# A minibinder on the loops of Cohnella serine acetyltransferase

An aspartate stands out at one end of this site on serine acetyltransferase from Cohnella, a negative charge beside loops rich in glycine and aliphatic side chains. The structures here are models, and every effect on binding is predicted by scoring them, not measured.

Target, possibly a single domain: MLRDDVKRLIGRRPRTLTILKHIVTDSGVLSIALLRLQSKLYNRKLYLPAKLIRMLNISLTGADFCLGCVIGKGLIIRHSNGIVVGGLSVIGENCTLLQQVTLGERDGDGSDHNHSNPIVGNGVTISAGAKLIGGIVVGDNAIIGANAVVLQDVPPNTVAVGIPARIIAKKSVTQSVEQVG

Starting minibinder, 71 residues: SAWTPEQKAWADKVIAEAEKYKDEAPQLFLQLKFLKAKEDVPGTISNLRMLARRLAEQLPSAEELKKIVQQ

Co-folded model of the target and the binder:
């Protein structure tokens, strides 16, 4: 799985030495490597070792992947600092995370009977500082704008921006910029 | 509903089979159930398929689950 992550990052199938080189030079790759090890340990019910790897990841990279989260292959982390992903979170394949991203539950007055984390589809970019809160679904190929606070479902192929986030059309933004007179 | 009748029937089979293993993968089972409750949201069947594949990979003895996931 880590090989698929690095393959997407560099655009070609990496050799093992290339992967090891990125682990020691790229905090995003180091963070993903630790995440993949944590997930293997967790899935084998080795919870204490999984917790130790989680703590090591926080200490070395600043990213906190809570036990139980499921993240598909082809993950890119551009900057690892301040990432928090709750343990019920699901992130699909070929996603990109930037720094200070949070996927967490909706925390109210403590009476919430529907504890859930976000479910994120494939090919989604979650830009710096974005907060995805509660049991929302983010559709495939959506873009979550920087510092957006997303409290509602995001359809596929759309953009969510602002506080609270609003949904805008991905294609209309591109067409407006590229229109020739 | 954003799911076709075939997709919904498939998802029901996945959830029913996955429940037999809920003690072995409790968080994955909760994630599957939560996603099933979101069948009215476009694109969620893709997430359900990914979760189902993950569960089948983590439970190599779950032969019926593997068969369902291949559908």
């Amino acid at each position: 799985m880590l090989r698929d992550d690095v393959k997407r990052l560099i655009g070609r199938r990496p050799r093992t030495l290339t992967i090891l080189k990125h682990i020691v030079t790229d905090s995003g790759v180091l963070s993903i490597a630790l995440l993949r090890l944590q997930s293997k340990l967790y899935n084998r019910k080795l919870y204490l070792p999984a917790k130790l790897i989680r703590m090591l990841n926080i200490s070395l990279t600043g990213a906190d992947f809570c036990l139980g989260c499921v993240i598909g292959k082809g993950l890119i982390i551009r900057h690892s600092n301040g990432i928090v992903v709750g343990g019920l979170s699901v992130i699909g394949e070929n996603c990109t995370l930037l720094q200070q991203v949070t996927l967490g539950e909706r925390d109210g007055d403590g009476s919430d009977h529907n504890h859930s984390n976000p479910i994120v589809g494939n090919g989604v970019t979650i830009s710096a500082g974005a907060k995805l809160i509660g049991g929302i679904v983010v559709g495939d190929n959506a873009i979550i704008g920087a510092n957006a606070v997303v409290l509602q479902d995001v359809p596929p192929n759309t953009v969510a921006v602002g506080i609270p986030a609003r949904i805008i059309a991905k294609k209309s933004v591109t067409q407006s910029v590229e229109q020739v007179g | 509903s954003a799911w076709t009748p075939e997709q919904k029937a498939w998802a029901d089979k996945v959830i029913a089979e996955a429940e037999k293993y809920k003690d072995e993968a409790p968080q994955l089972f909760l994630q599957l159930k939560f996603l099933k409750a979101k069948e009215d949201v476009p694109g969620t069947i893709s997430n359900l398929r990914m979760l189902a594949r993950r569960l089948a990979e983590q439970l190599p003895s779950a032969e019926e689950l593997k068969k369902i996931v291949q559908q």

The binder lays helices 2 and 3 across these loops. From helix 2, Q27 and Q31 sit by target L88, while K38 reaches the target's aspartate, D153. From helix 3, N47 rests on target I119, L51 covers target V70 and V90, and Q58 meets N43 on a target helix. Each design is built from the best so far, the incumbent, and compared with it.

## Helices 2 and 3 around target V70

The first design makes R54Q in helix 3, and predicted affinity increases sharply. The arginine lies against target M1 and hydrogen-bonds to the backbone of target I71, but it also sits near the positive charge of target R36. Glutamine trades those contacts for a hydrogen bond to target N43 and packing against target V70. Relief of repulsion and the new fit probably both contribute. This design becomes the incumbent.

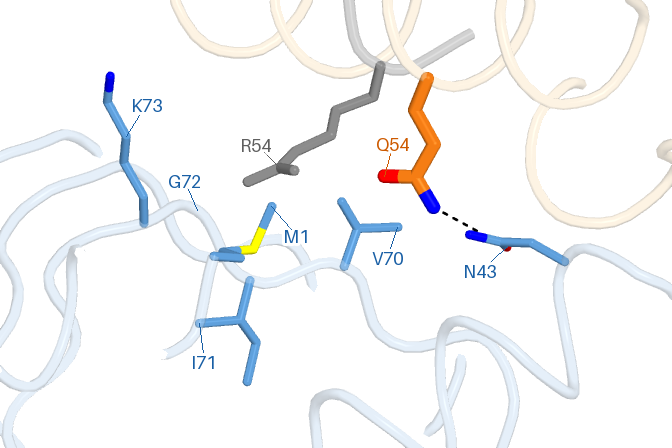
R54Q near target M1, N43, V70 and I71, with the old side chain gray, the new one orange and target residues blue. Only one of the repeated predictions is pictured each time, with dashes for its possible hydrogen bonds; the text counts only contacts that most of the models share.

Pairing Q27M in helix 2 with M50E in helix 3 is predicted to be very harmful. In the incumbent, Q27 hydrogen-bonds to target Y42 and the backbone of target L67 and G87, while M50 lies over target G92. The variant cannot be placed reliably on the target. Methionine lacks glutamine's amide and glutamate puts a charge where a nonpolar chain was, so either mutation could be responsible. Neither is kept.

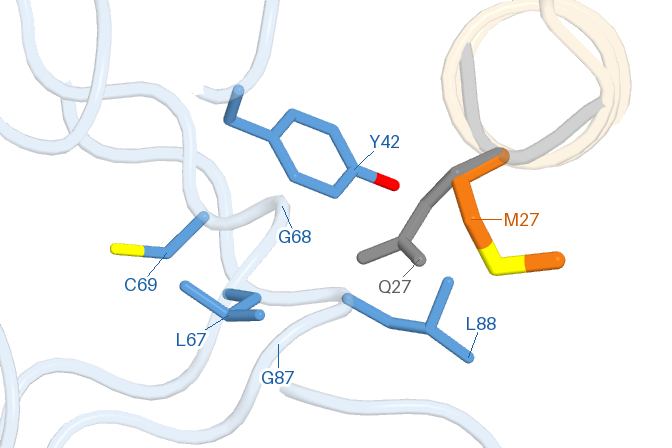
Q27M laid onto the earlier design's pose, near target Y42, L67, G68, G87 and L88.

N47S with L51N, both in helix 3, is computed to be strongly unfavorable. Binder N47 packs against target I119 and hydrogen-bonds to the backbone of target V120, whereas serine only grazes the surface. Asparagine at binder position 51 keeps the leucine's contact with target V70 but loses V90, and brings a polar group to a greasy spot. Binder Q58 gains contacts with target Y42 and K45, apparently too little to compensate, and the pair is dropped.

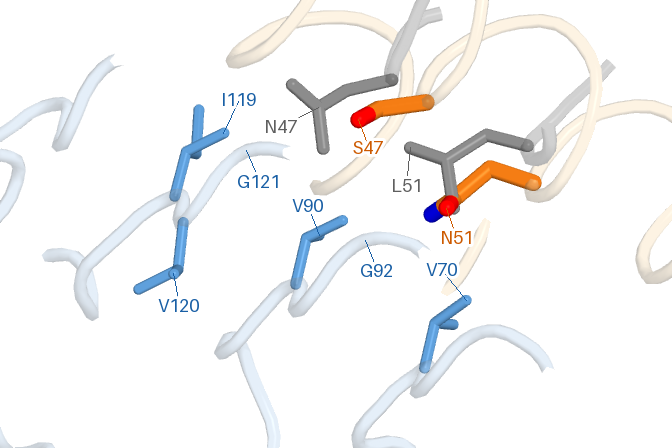
N47S and L51N with target V70, V90, I119 and V120.

## Facing target I119, V137 and D153

K38H, in helix 2, is predicted to be harmless but no improvement, so the incumbent stays. The lysine forms a salt bridge with target D153, hydrogen-bonds to the backbone of target G135 and leans on target V137. Histidine retains only the V137 contact. The lysine's polar interactions may be worth little here, perhaps because water competes for them.

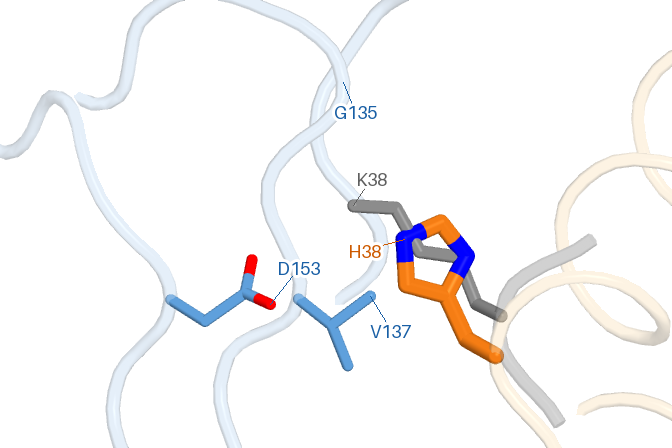
K38H beside target G135, V137 and D153.

With N47E in helix 3, predicted affinity decreases steeply. The asparagine's contacts with target I119 and V120 give way to a model with no dependable binding position. Glutamate is longer and charged, and its side chain cannot donate a hydrogen bond, any of which could spoil a close fit against backbone. The incumbent keeps N47.

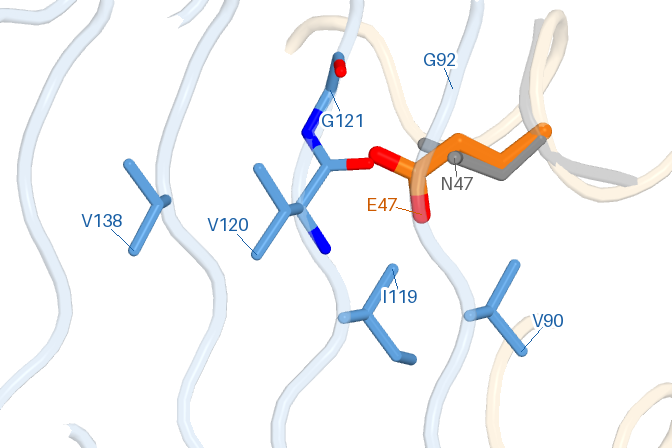
N47E laid onto the earlier design's pose, among target V90, G92, I119, V120 and G121.

N47S on its own is inferior by the score and is also set aside. Serine seems too short for the job: it only brushes target I119, V120 and G121, and the backbone hydrogen bond is gone. The loss is smaller than when L51N accompanies it, which suggests that L51N does harm of its own in that pair.

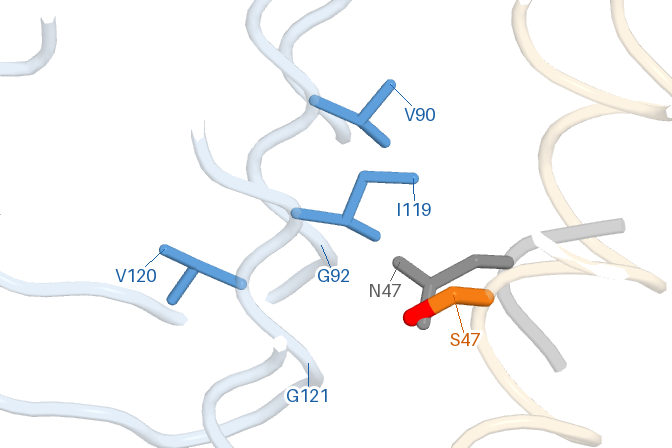
N47S with target V90, I119, V120 and G121.

## Along helix 2 and the residues leading into it

Q31F, in helix 2, is expected to hurt badly. In the incumbent, the glutamine hydrogen-bonds to the backbone of target G68 while resting on target L88 and V90. Phenylalanine keeps that packing and adds target V70, but cannot make the bond. The extra nonpolar contact probably does not pay for a stranded backbone group or for the ring's bulk. Q31 stays.

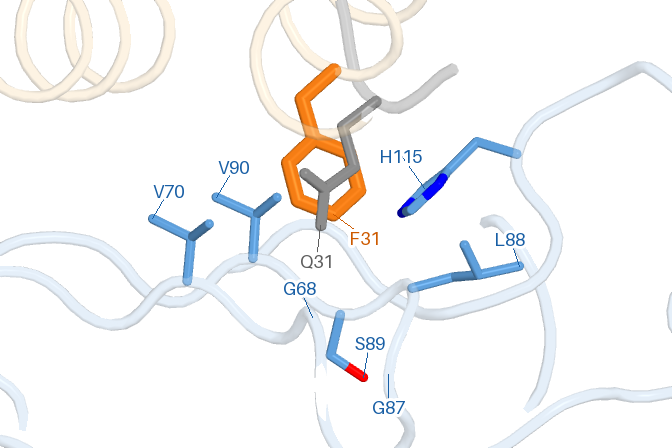
Q31F among target G68, V70, L88 and V90.

In the loop before helix 2, A25M is computed to be unfavorable and is discarded. Alanine makes only glancing contact with target K45, and methionine does little more, skimming target N43 and K45. These contacts do not explain the loss.

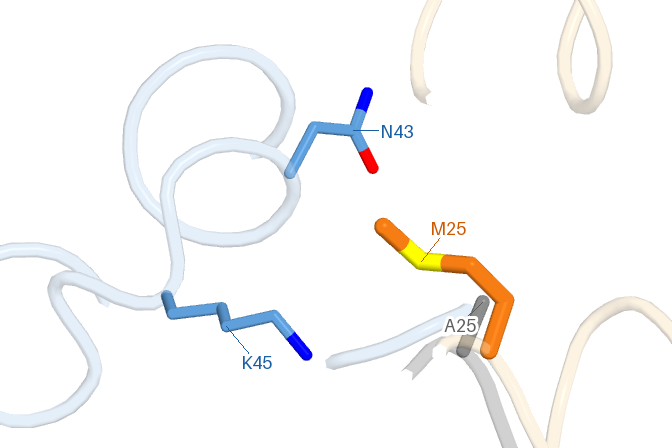
A25M near target N43 and K45.

The next design combines L28Y and K38R in helix 2, and it is superior by the score. Where the leucine hardly reaches target V70, tyrosine packs against both V70 and target N43 and hydrogen-bonds to the latter, suiting a spot that is part greasy and part polar. Arginine preserves the lysine's contacts with target G135, V137 and D153 and adds packing on target I119. Elsewhere, binder L51 loses target V90, and binder D40 comes near the like charge of target D153. Neither mutation is tested alone, so the credit cannot be divided. Both join R54Q in the new incumbent.

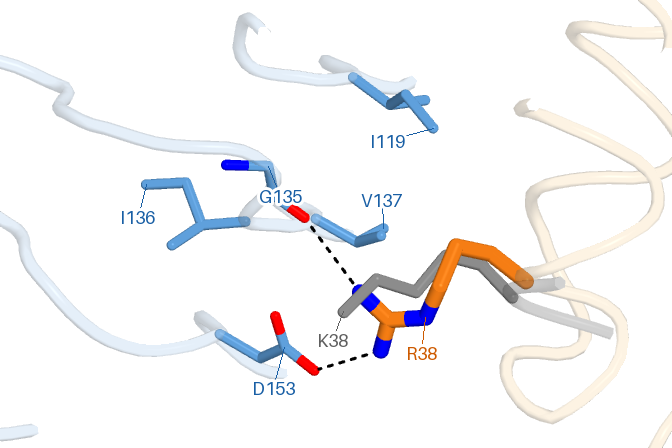
K38R with target I119, G135, V137 and D153.

Making Q27L and Q31A together in helix 2 decreases predicted affinity greatly. Here binder Q27 hydrogen-bonds to the backbone of target G87 and binder Q31 to that of target G68, with packing on target L88 and V90 respectively. Without these amides, the model finds no convincing placement for the binder. They plausibly hold helix 2 in register, though this design cannot separate their roles. Both glutamines are retained.

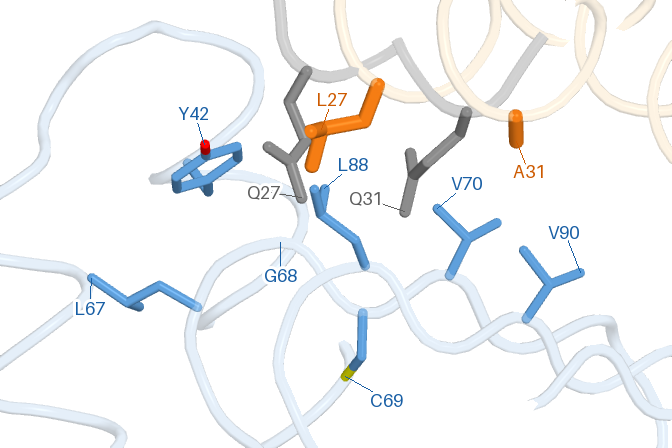
Q27L and Q31A near target Y42, L67, G68, L88 and V90.

D23E, in helix 1, leaves predicted affinity essentially unchanged. Aspartate has no consistent contact with the target, and the longer glutamate only just reaches target K45. The charges are complementary, but no salt bridge appears, and the incumbent stands.

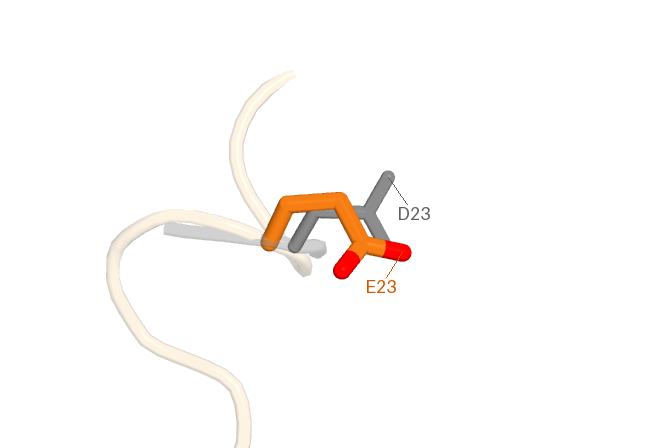
D23E, with no target residue close enough to be drawn.

## Helix 3 and the loop beyond it

A56V, in helix 3, is predicted to be helpful. Neither alanine nor valine makes a lasting contact with the target, so the interface offers no explanation. The larger side chain might alter packing within the binder, but that is conjecture. The mutation is carried forward into the incumbent.

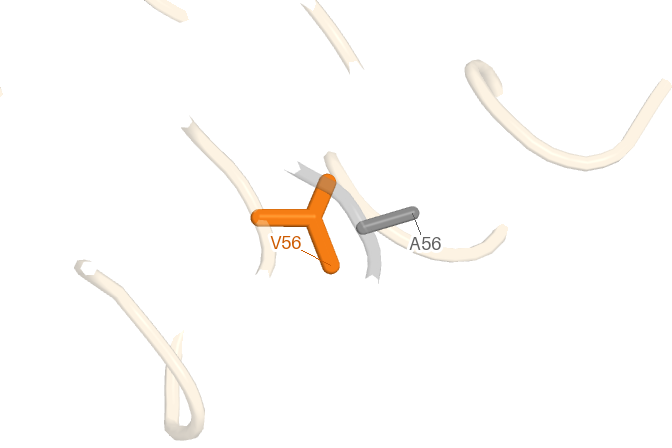
A56V, with no target residue near enough to appear.

Q54V, in the same helix, is expected to hurt. Glutamine hydrogen-bonds to target N43 and lies against target V70, while valine scarcely meets either. Farther away, binder R38 loses its contacts with target I119 and G135. Since valine is also neutral, avoiding positive charge seems to be only part of what this position needs, and reach and polarity probably matter too. Q54 remains.

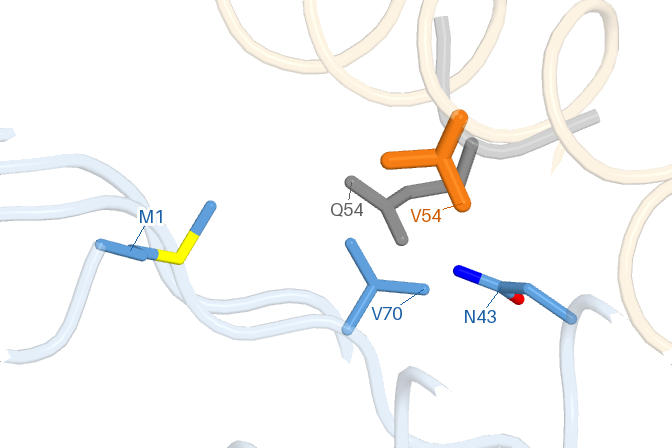
Q54V beside target M1, N43 and V70.

In the loop after helix 3, L59P is predicted to be harmful. Leucine lightly touches target K45, and proline is just as marginal against target N43 and R44. Other contacts shift in both directions: binder Q27 regains a hydrogen bond to target Y42, while binder E57 loses one to target N43. Proline's constrained backbone may disturb the end of the helix. The leucine is kept.

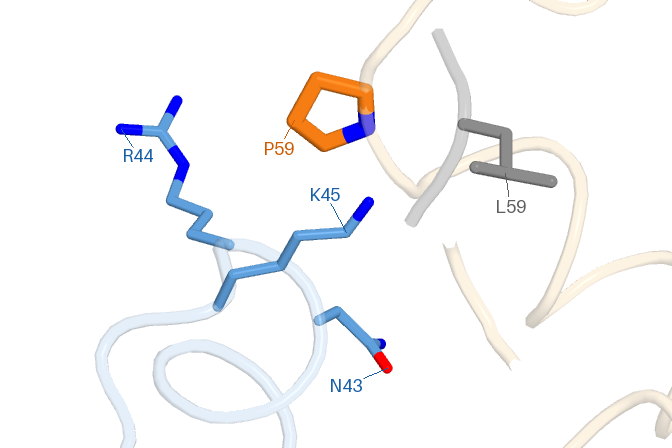
L59P near target N43, R44 and K45.

Back within helix 3, N47D is far inferior by the score and is rejected. Aspartate keeps the asparagine's contact with target V90 but loses both the packing on target I119 and the hydrogen bond to the backbone of target V120. The two side chains are nearly the same shape, which points to chemistry: a donor is removed and a charge is pressed against the loop. That reading also fits glutamate's large penalty and neutral serine's smaller one.

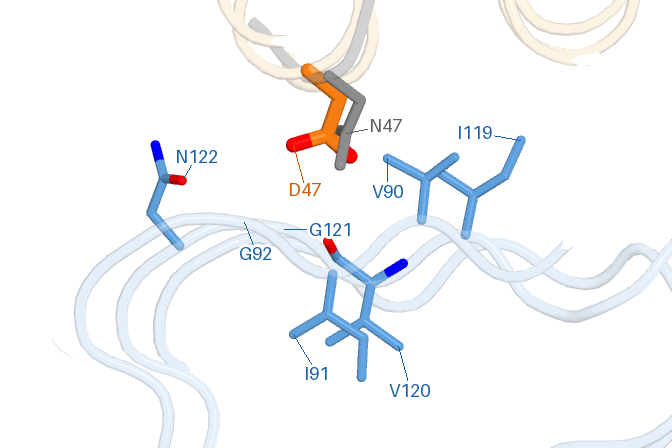
N47D among target V90, I119, V120, G121 and N122.

## The whole interface

The best design carries L28Y, K38R, R54Q and A56V. Its predicted affinity is far above that of the start, and its interface is modelled with confidence.

Final sequence: SAWTPEQKAWADKVIAEAEKYKDEAPQYFLQLKFLKAREDVPGTISNLRMLARQLVEQLPSAEELKKIVQQ

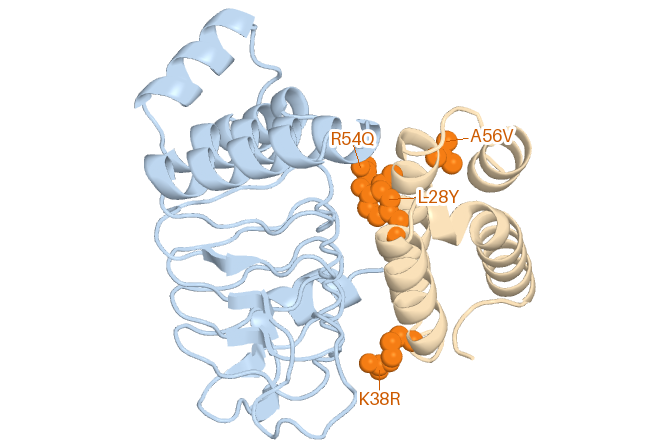
The whole final complex, with the target pale blue, the binder pale orange and side chains that differ from the start as orange spheres.

The predictions favor a binder that meets this target with neutral amides, packing against its aliphatic side chains while hydrogen-bonding to nearby polar groups. The clearest case is asparagine at binder position 47, against target I119 and the V120 backbone. Glutamine is favored at binder position 31, by the backbone of target G68, and at 54, between target N43 and V70. Binder Q27 appears to work similarly, though it is only ever changed alongside another residue.

Around that core, the predictions favor binder Y28 and R38 as a pair, valine at 56 for reasons the contacts do not show, and probably leucine over asparagine at 51. The salt bridge to target D153 looks dispensable, at least when histidine replaces lysine. The binder changes to avoid are an acidic or shorter side chain at 47, nonpolar replacements for the interface glutamines, arginine at 54 near target R36, and methionine at 25 or proline at 59 in the flanking loops.